Substitutions in a nanobody designed against a Bacillota recombinase

The target was a recombinase from Bacillota, possibly a single domain of it. The site combined a helical surface with neighbouring strands and loops. All structures and outcomes below were computed, and none was measured experimentally.

Target: MFYKAFVEAYNAVVEKNEHFRTKWKEELESDDVLIKVTAKRFIGIFKDATIIEEFDVVLFFKVVEKIIALNEGFLIVSLLDGTEIEIE

Starting nanobody: EVQLVESGGGLVEAGGSLRLSCVASGLIFSKYSMAWFRQVPGQEREFVSHIDNFDGSTYYADSVKGRFTISRDNAKNAMYLQMNELKPDDTAVYYCAATSVILDHPDKPVLYSFWGQGTQVTVSS

Structure prediction before any mutation:
């Protein structure tokens, strides 16, 4: 369950690459050092990224903060950069 | 503190029109998807419409398609609902909702983090 949720969330970021690169580049100008460092890391991770088909434990720990289970069977994948993605 | 404030509700005759507004504060508006829900006392909140923050894609409940139009203006931190050809069945309290979650199911209230207090729309026959 969580393995597939990560794969779907990761691929959603890869597929929306232009949006996320814009987000992270803006965050490089933040007054918050943690926001800047995280943005730089995510730019690097996703720079040449392609979609994945199977769970990658190393990649999971590089990007995921937590996975939240909601009522009605929804999952939210929360990434270290603050991005949140619905998975069912 | 995040606040969503609806306005534009009122009493209107069937076949008429209303335009609802939702003004947001305390958040970076361009990072949020926005939606309208409505509720009749004693019933669950019903999805009306959604507009995402990526490309402005819109979604509508079948009951309002063709009659209602959702829009947003990021410069004004505002979202709007143009309601045309109103029917008595559209009578409800209309709520503005916001989420930063990237959604597949925009019609599910549990996925929205912030809510307004609502504005009453009453359609007389």

Numbering is sequential along each chain, not by an antibody scheme. Initially, the binder's CDR3 paired backbone to backbone with target E84 and E86 and leaned on target F74, while CDR2 met target K16 and H19. Each trial modified, and was compared with, the reference: the best design up to that point.

Trial 1. L111R in CDR3 was predicted to be strongly deleterious. The leucine had rested against target F74 and E86, whereas the arginine variant could not be placed reliably. A long, charged side chain probably suited the aromatic ring poorly, despite the acid nearby.

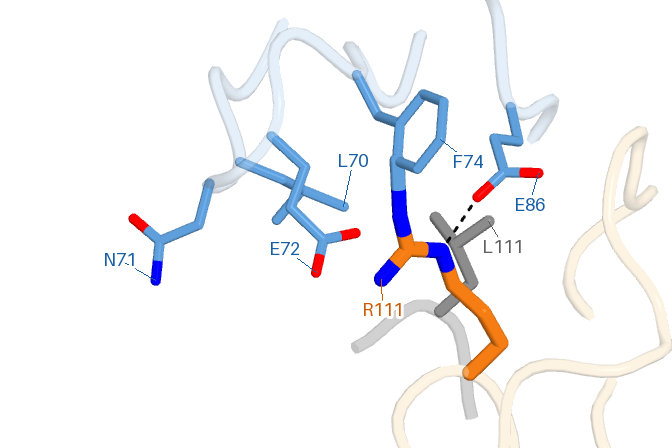
Binder L111R near target F74 and E86, with the old side chain gray, the new one orange and target residues blue. The close-ups each come from a single predicted structure, whose polar contacts are dashed; only those that persist from model to model count as bonds in the text.

Trial 2. H105Y in CDR3 was expected to hurt considerably. The histidine had lain against target F74 and hydrogen-bonded to E86 and E88. Tyrosine gave no dependable model of the complex, perhaps because its larger ring could not reproduce that bonding geometry.

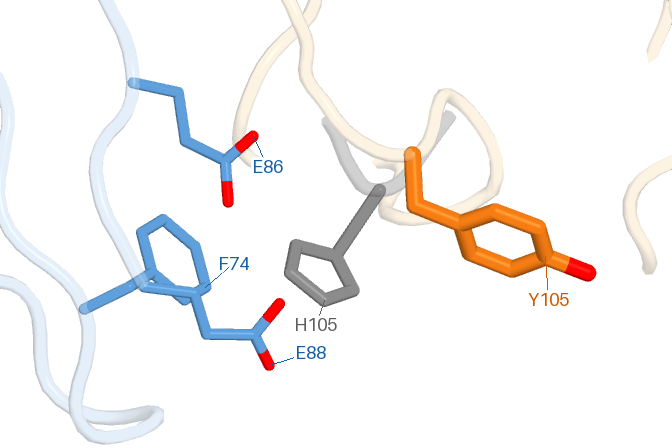
Binder H105Y with target F74, E86 and E88.

Trial 3. With V101I/I102L/L103P in CDR3, predicted affinity was lower. Binder V101 and I102 had covered the target strand from E84 to E86, which L103 only grazed. The variant's placement was uncertain. Proline may have distorted the paired backbone, but the three effects could not be separated.

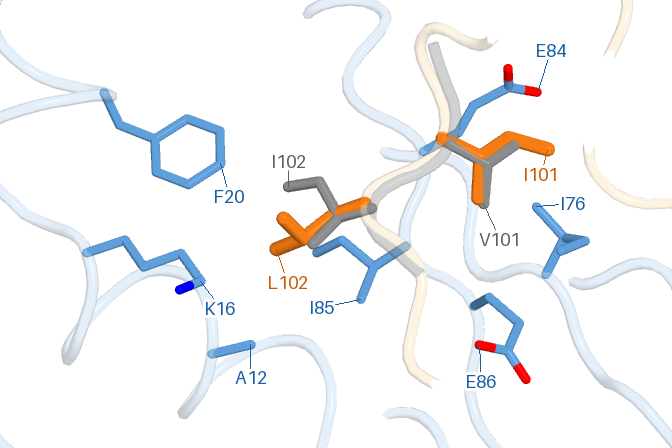
Binder V101I and I102L with target F20, I76 and E84 to E86.

Trial 4. V101A was predicted to be beneficial and became the reference. Valine had touched target I76, E84, I85 and E86; alanine kept only E84, while binder V110 newly reached target N71. The smaller side chain may have let CDR3 settle more comfortably.

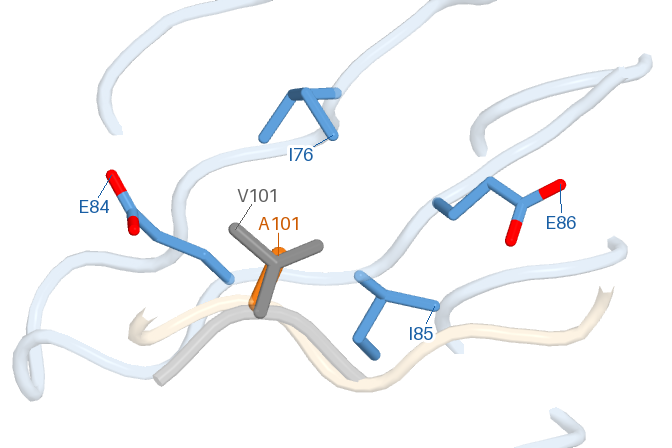
Binder V101A with target I76, E84, I85 and E86.

Trial 5. The predicted effect of N53V/D104H/V110L was positive, and all three were carried forward. V53 gave CDR2 a new contact with target H19. H104 kept the backbone hydrogen bond to target E86, added another, and engaged E88, plausibly suiting this acidic stretch better than aspartate. L110 retained target N71 and F74. Elsewhere, binder K31 formed a salt bridge with target E26 and I102 reached A12, while hydrogen bonds from S100 to E84 and H105 to E88 disappeared. No single substitution could be credited.

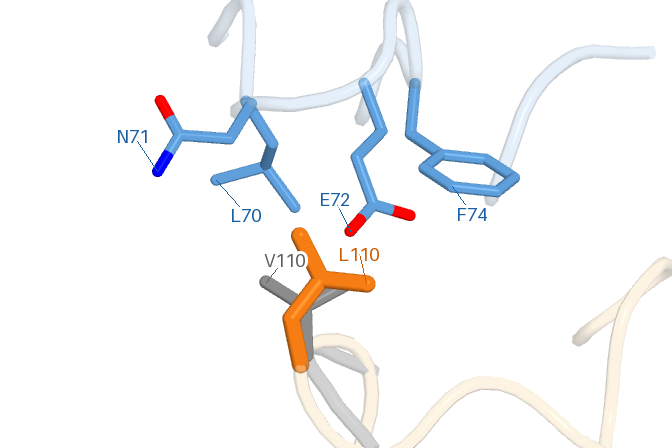
Binder V110L near target N71 and F74, with the old binder laid onto the new pose.

Trial 6. S30G/I102T/S113Y lowered predicted affinity. Binder positions 30 and 113 had little contact before or after. T102 kept the backbone pairing and target I85 but lost A12, K16 and F20, suggesting that a smaller, polar residue filled this space poorly. Binder K31 also lost its salt bridge, and gains elsewhere apparently did not compensate.

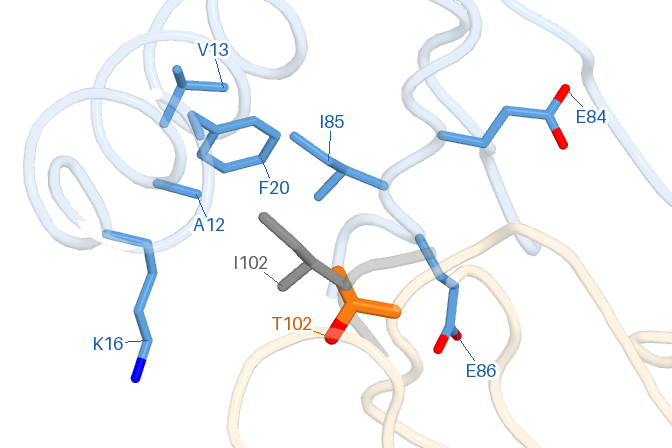
Binder I102T with target A12, K16, F20 and I85.

Trial 7. A101V/H104T/L110V was expected to hurt severely. V101 regained target I85 and E86, but T104 lost the histidine's hold on E88, and V110 left N71 and F74. Binder L111 also came away from F74. Weaker coverage of that ring and of E88 may both have contributed.

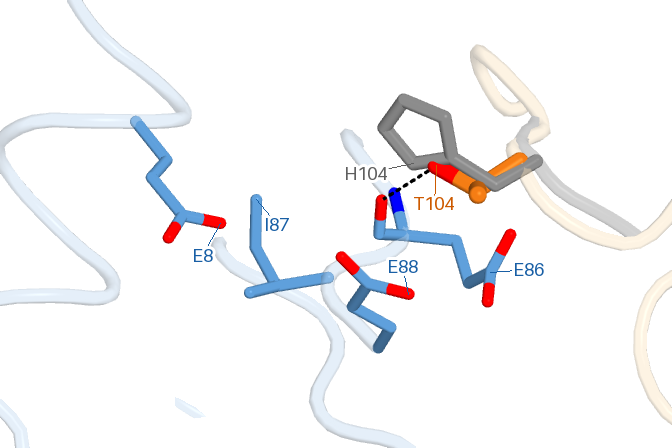
Binder H104T with target E86, I87 and E88.

Trial 8. For F54E/L110I/S113N, the predicted effect was negative. In CDR2, E54 formed a salt bridge with target K16 but gave up the phenylalanine's contact with F20. I110 kept the leucine's partners, N113 remained peripheral, and binder I102 lost target A12 and I85. The new charge pair seemingly did not offset the lost nonpolar contact.

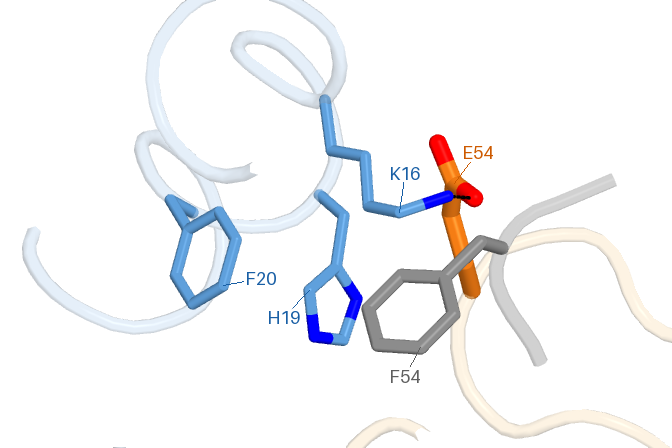
Binder F54E with target K16, H19 and F20.

Trial 9. F54Y alone was predicted to be deleterious. Tyrosine met target K16, H19 and F20 just as phenylalanine had, so the local contacts did not explain the result. The hydroxyl may have shifted the binder, since K31 lost target E26 and I102 lost A12.

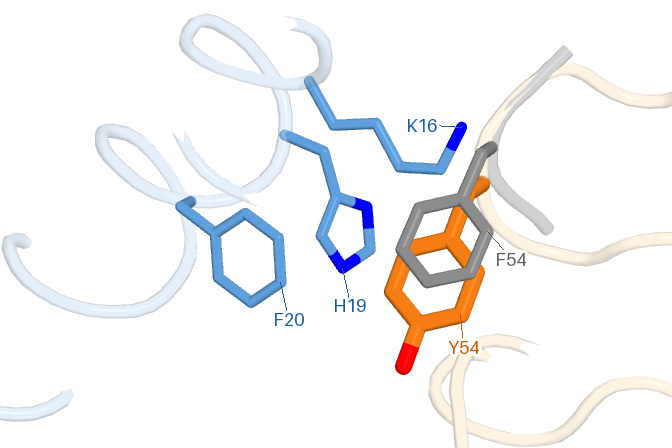
Binder F54Y with target K16, H19 and F20.

Trial 10. Predicted affinity was much lower with L110T. Leucine had lain against target N71 and F74, whereas threonine merely brushed L70, although binder L111 picked up target I76. A short, polar side chain was probably a poor cover for the aromatic ring.

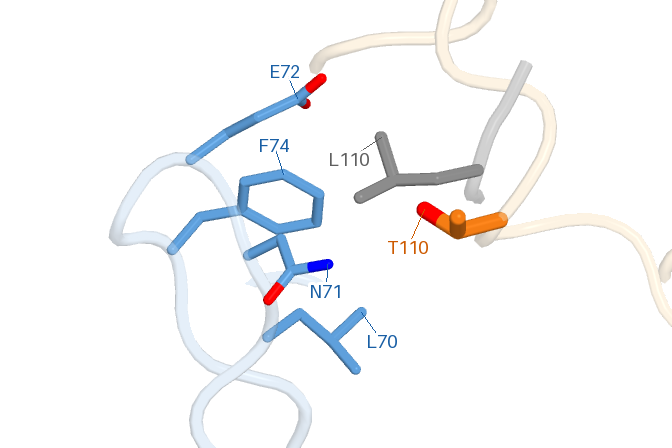
Binder L110T with target L70, N71 and F74.

Trial 11. I102E had a strongly negative predicted effect. Glutamate preserved the backbone pairing and formed a salt bridge with target K16, but abandoned A12, F20 and I85; binder K31 also lost its salt bridge. The space between helix and strand appeared to need a hydrophobic occupant more than a partner for the lysine.

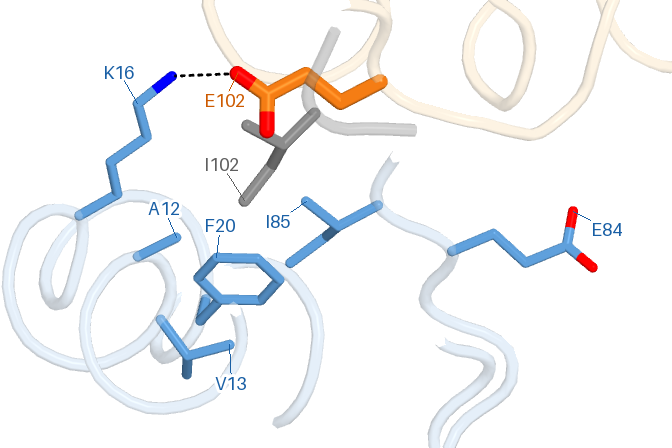
Binder I102E with target A12, K16, F20 and I85.

Trial 12. I102P was expected to hurt greatly. The isoleucine backbone had hydrogen-bonded to target E84 and E86, and with proline no trustworthy arrangement emerged. Proline lacks an amide hydrogen and restricts the backbone, so it probably disrupted this pairing.

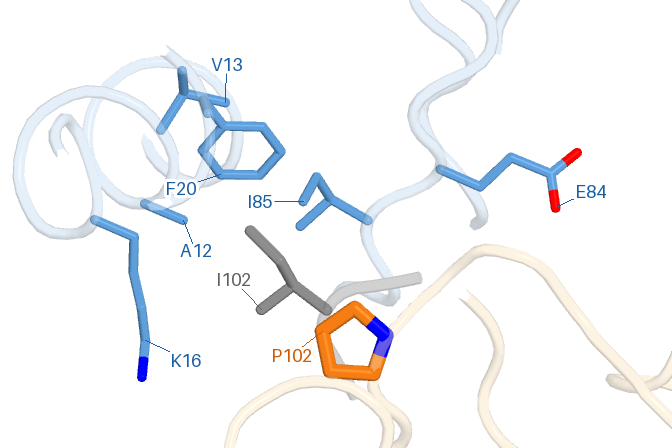
Binder I102P with target F20, E84 and I85.

Trial 13. H104V lowered predicted affinity sharply. Valine retained a backbone hydrogen bond to target E86 but none of the histidine's other interactions with E86 and E88, and binder L110 lost target N71. This single substitution suggested that the polar ring itself mattered here.

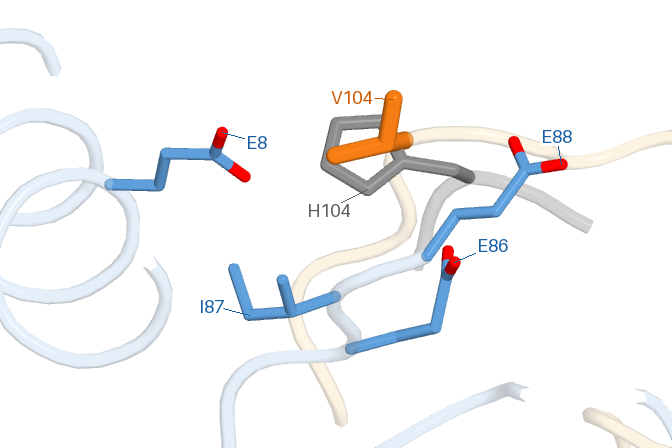
Binder H104V with target E86, I87 and E88.

Trial 14. I102F was predicted to be deleterious. Phenylalanine kept the backbone pairing and target A12, K16 and I85, but not F20. Binder H104 no longer lay against target E86 and E88, although other contacts appeared, including a salt bridge from binder D55 to target K16. Shape therefore seemed to matter alongside hydrophobicity.

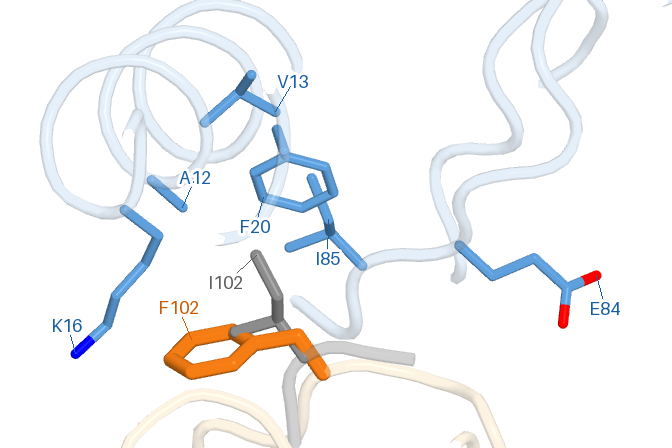
Binder I102F with target A12, K16, F20 and I85.

Trial 15. K31R in CDR1 was expected to help substantially and became the reference. Lysine had paired only with target E26; arginine formed salt bridges with both E26 and E27 and lay against K23. Its broad guanidinium group probably spanned the adjacent helical glutamates better than a single amine could.

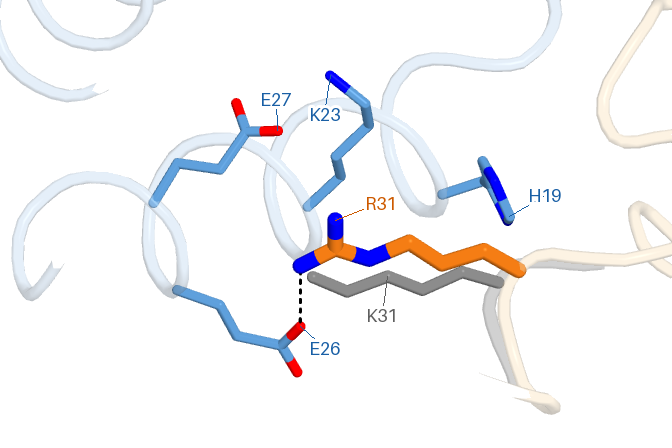
Binder K31R with target K23, E26 and E27.

Trial 16. With F54N/I102V/L110A, predicted affinity was far lower. N54 kept only target H19, V102 lost A12, and A110 left N71 and F74, scarcely reaching L70. Each substitution removed nonpolar bulk from the interface, but their separate costs were not resolved.

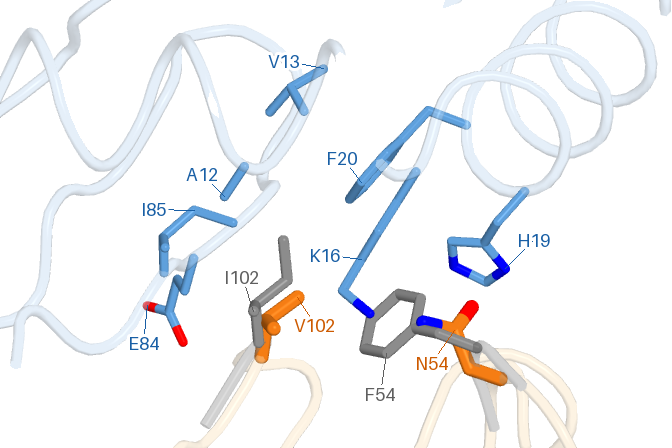
Binder F54N and I102V with target A12, K16, H19, F20 and I85.

The best design overall came from trial 15 and carried K31R/N53V/V101A/D104H/V110L. Its interface was modelled with confidence, and its predicted affinity was much higher than that of the starting nanobody.

Final nanobody: EVQLVESGGGLVEAGGSLRLSCVASGLIFSRYSMAWFRQVPGQEREFVSHIDVFDGSTYYADSVKGRFTISRDNAKNAMYLQMNELKPDDTAVYYCAATSAILHHPDKPLLYSFWGQGTQVTVSS

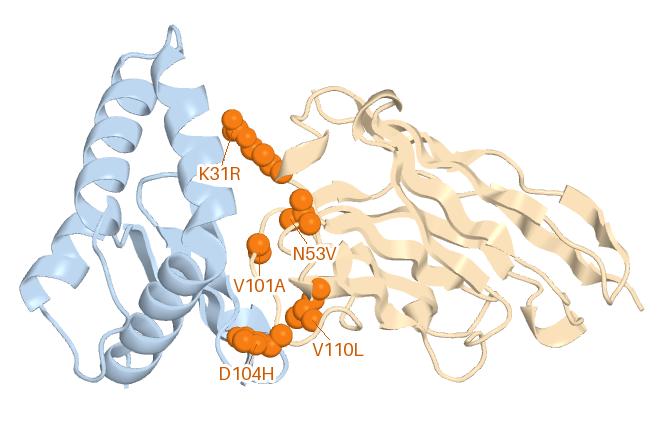
The final complex, with the target pale blue, the binder pale orange and side chains that differ from the start as orange spheres.

The predictions favored a binder whose CDR3 paired with the backbone of target E84 and E86, with a small alanine at binder position 101 and isoleucine at 102 filling the space among target A12, K16, F20 and I85. They favored histidines at binder 104 and 105 along the acidic end of the target, and leucines at 110 and 111 covering target F74. On the helical surface, the preferred binder residues were F54, accompanied by V53, near target H19, and R31 opposite E26 and E27. The predictions argued against proline in the paired segment, a charged or aromatic residue at 102, valine at 104, tyrosine at 54 or 105, short or polar residues at 110, and arginine at 111. Designs that traded hydrophobic contact for a salt bridge to target K16 were also disfavored.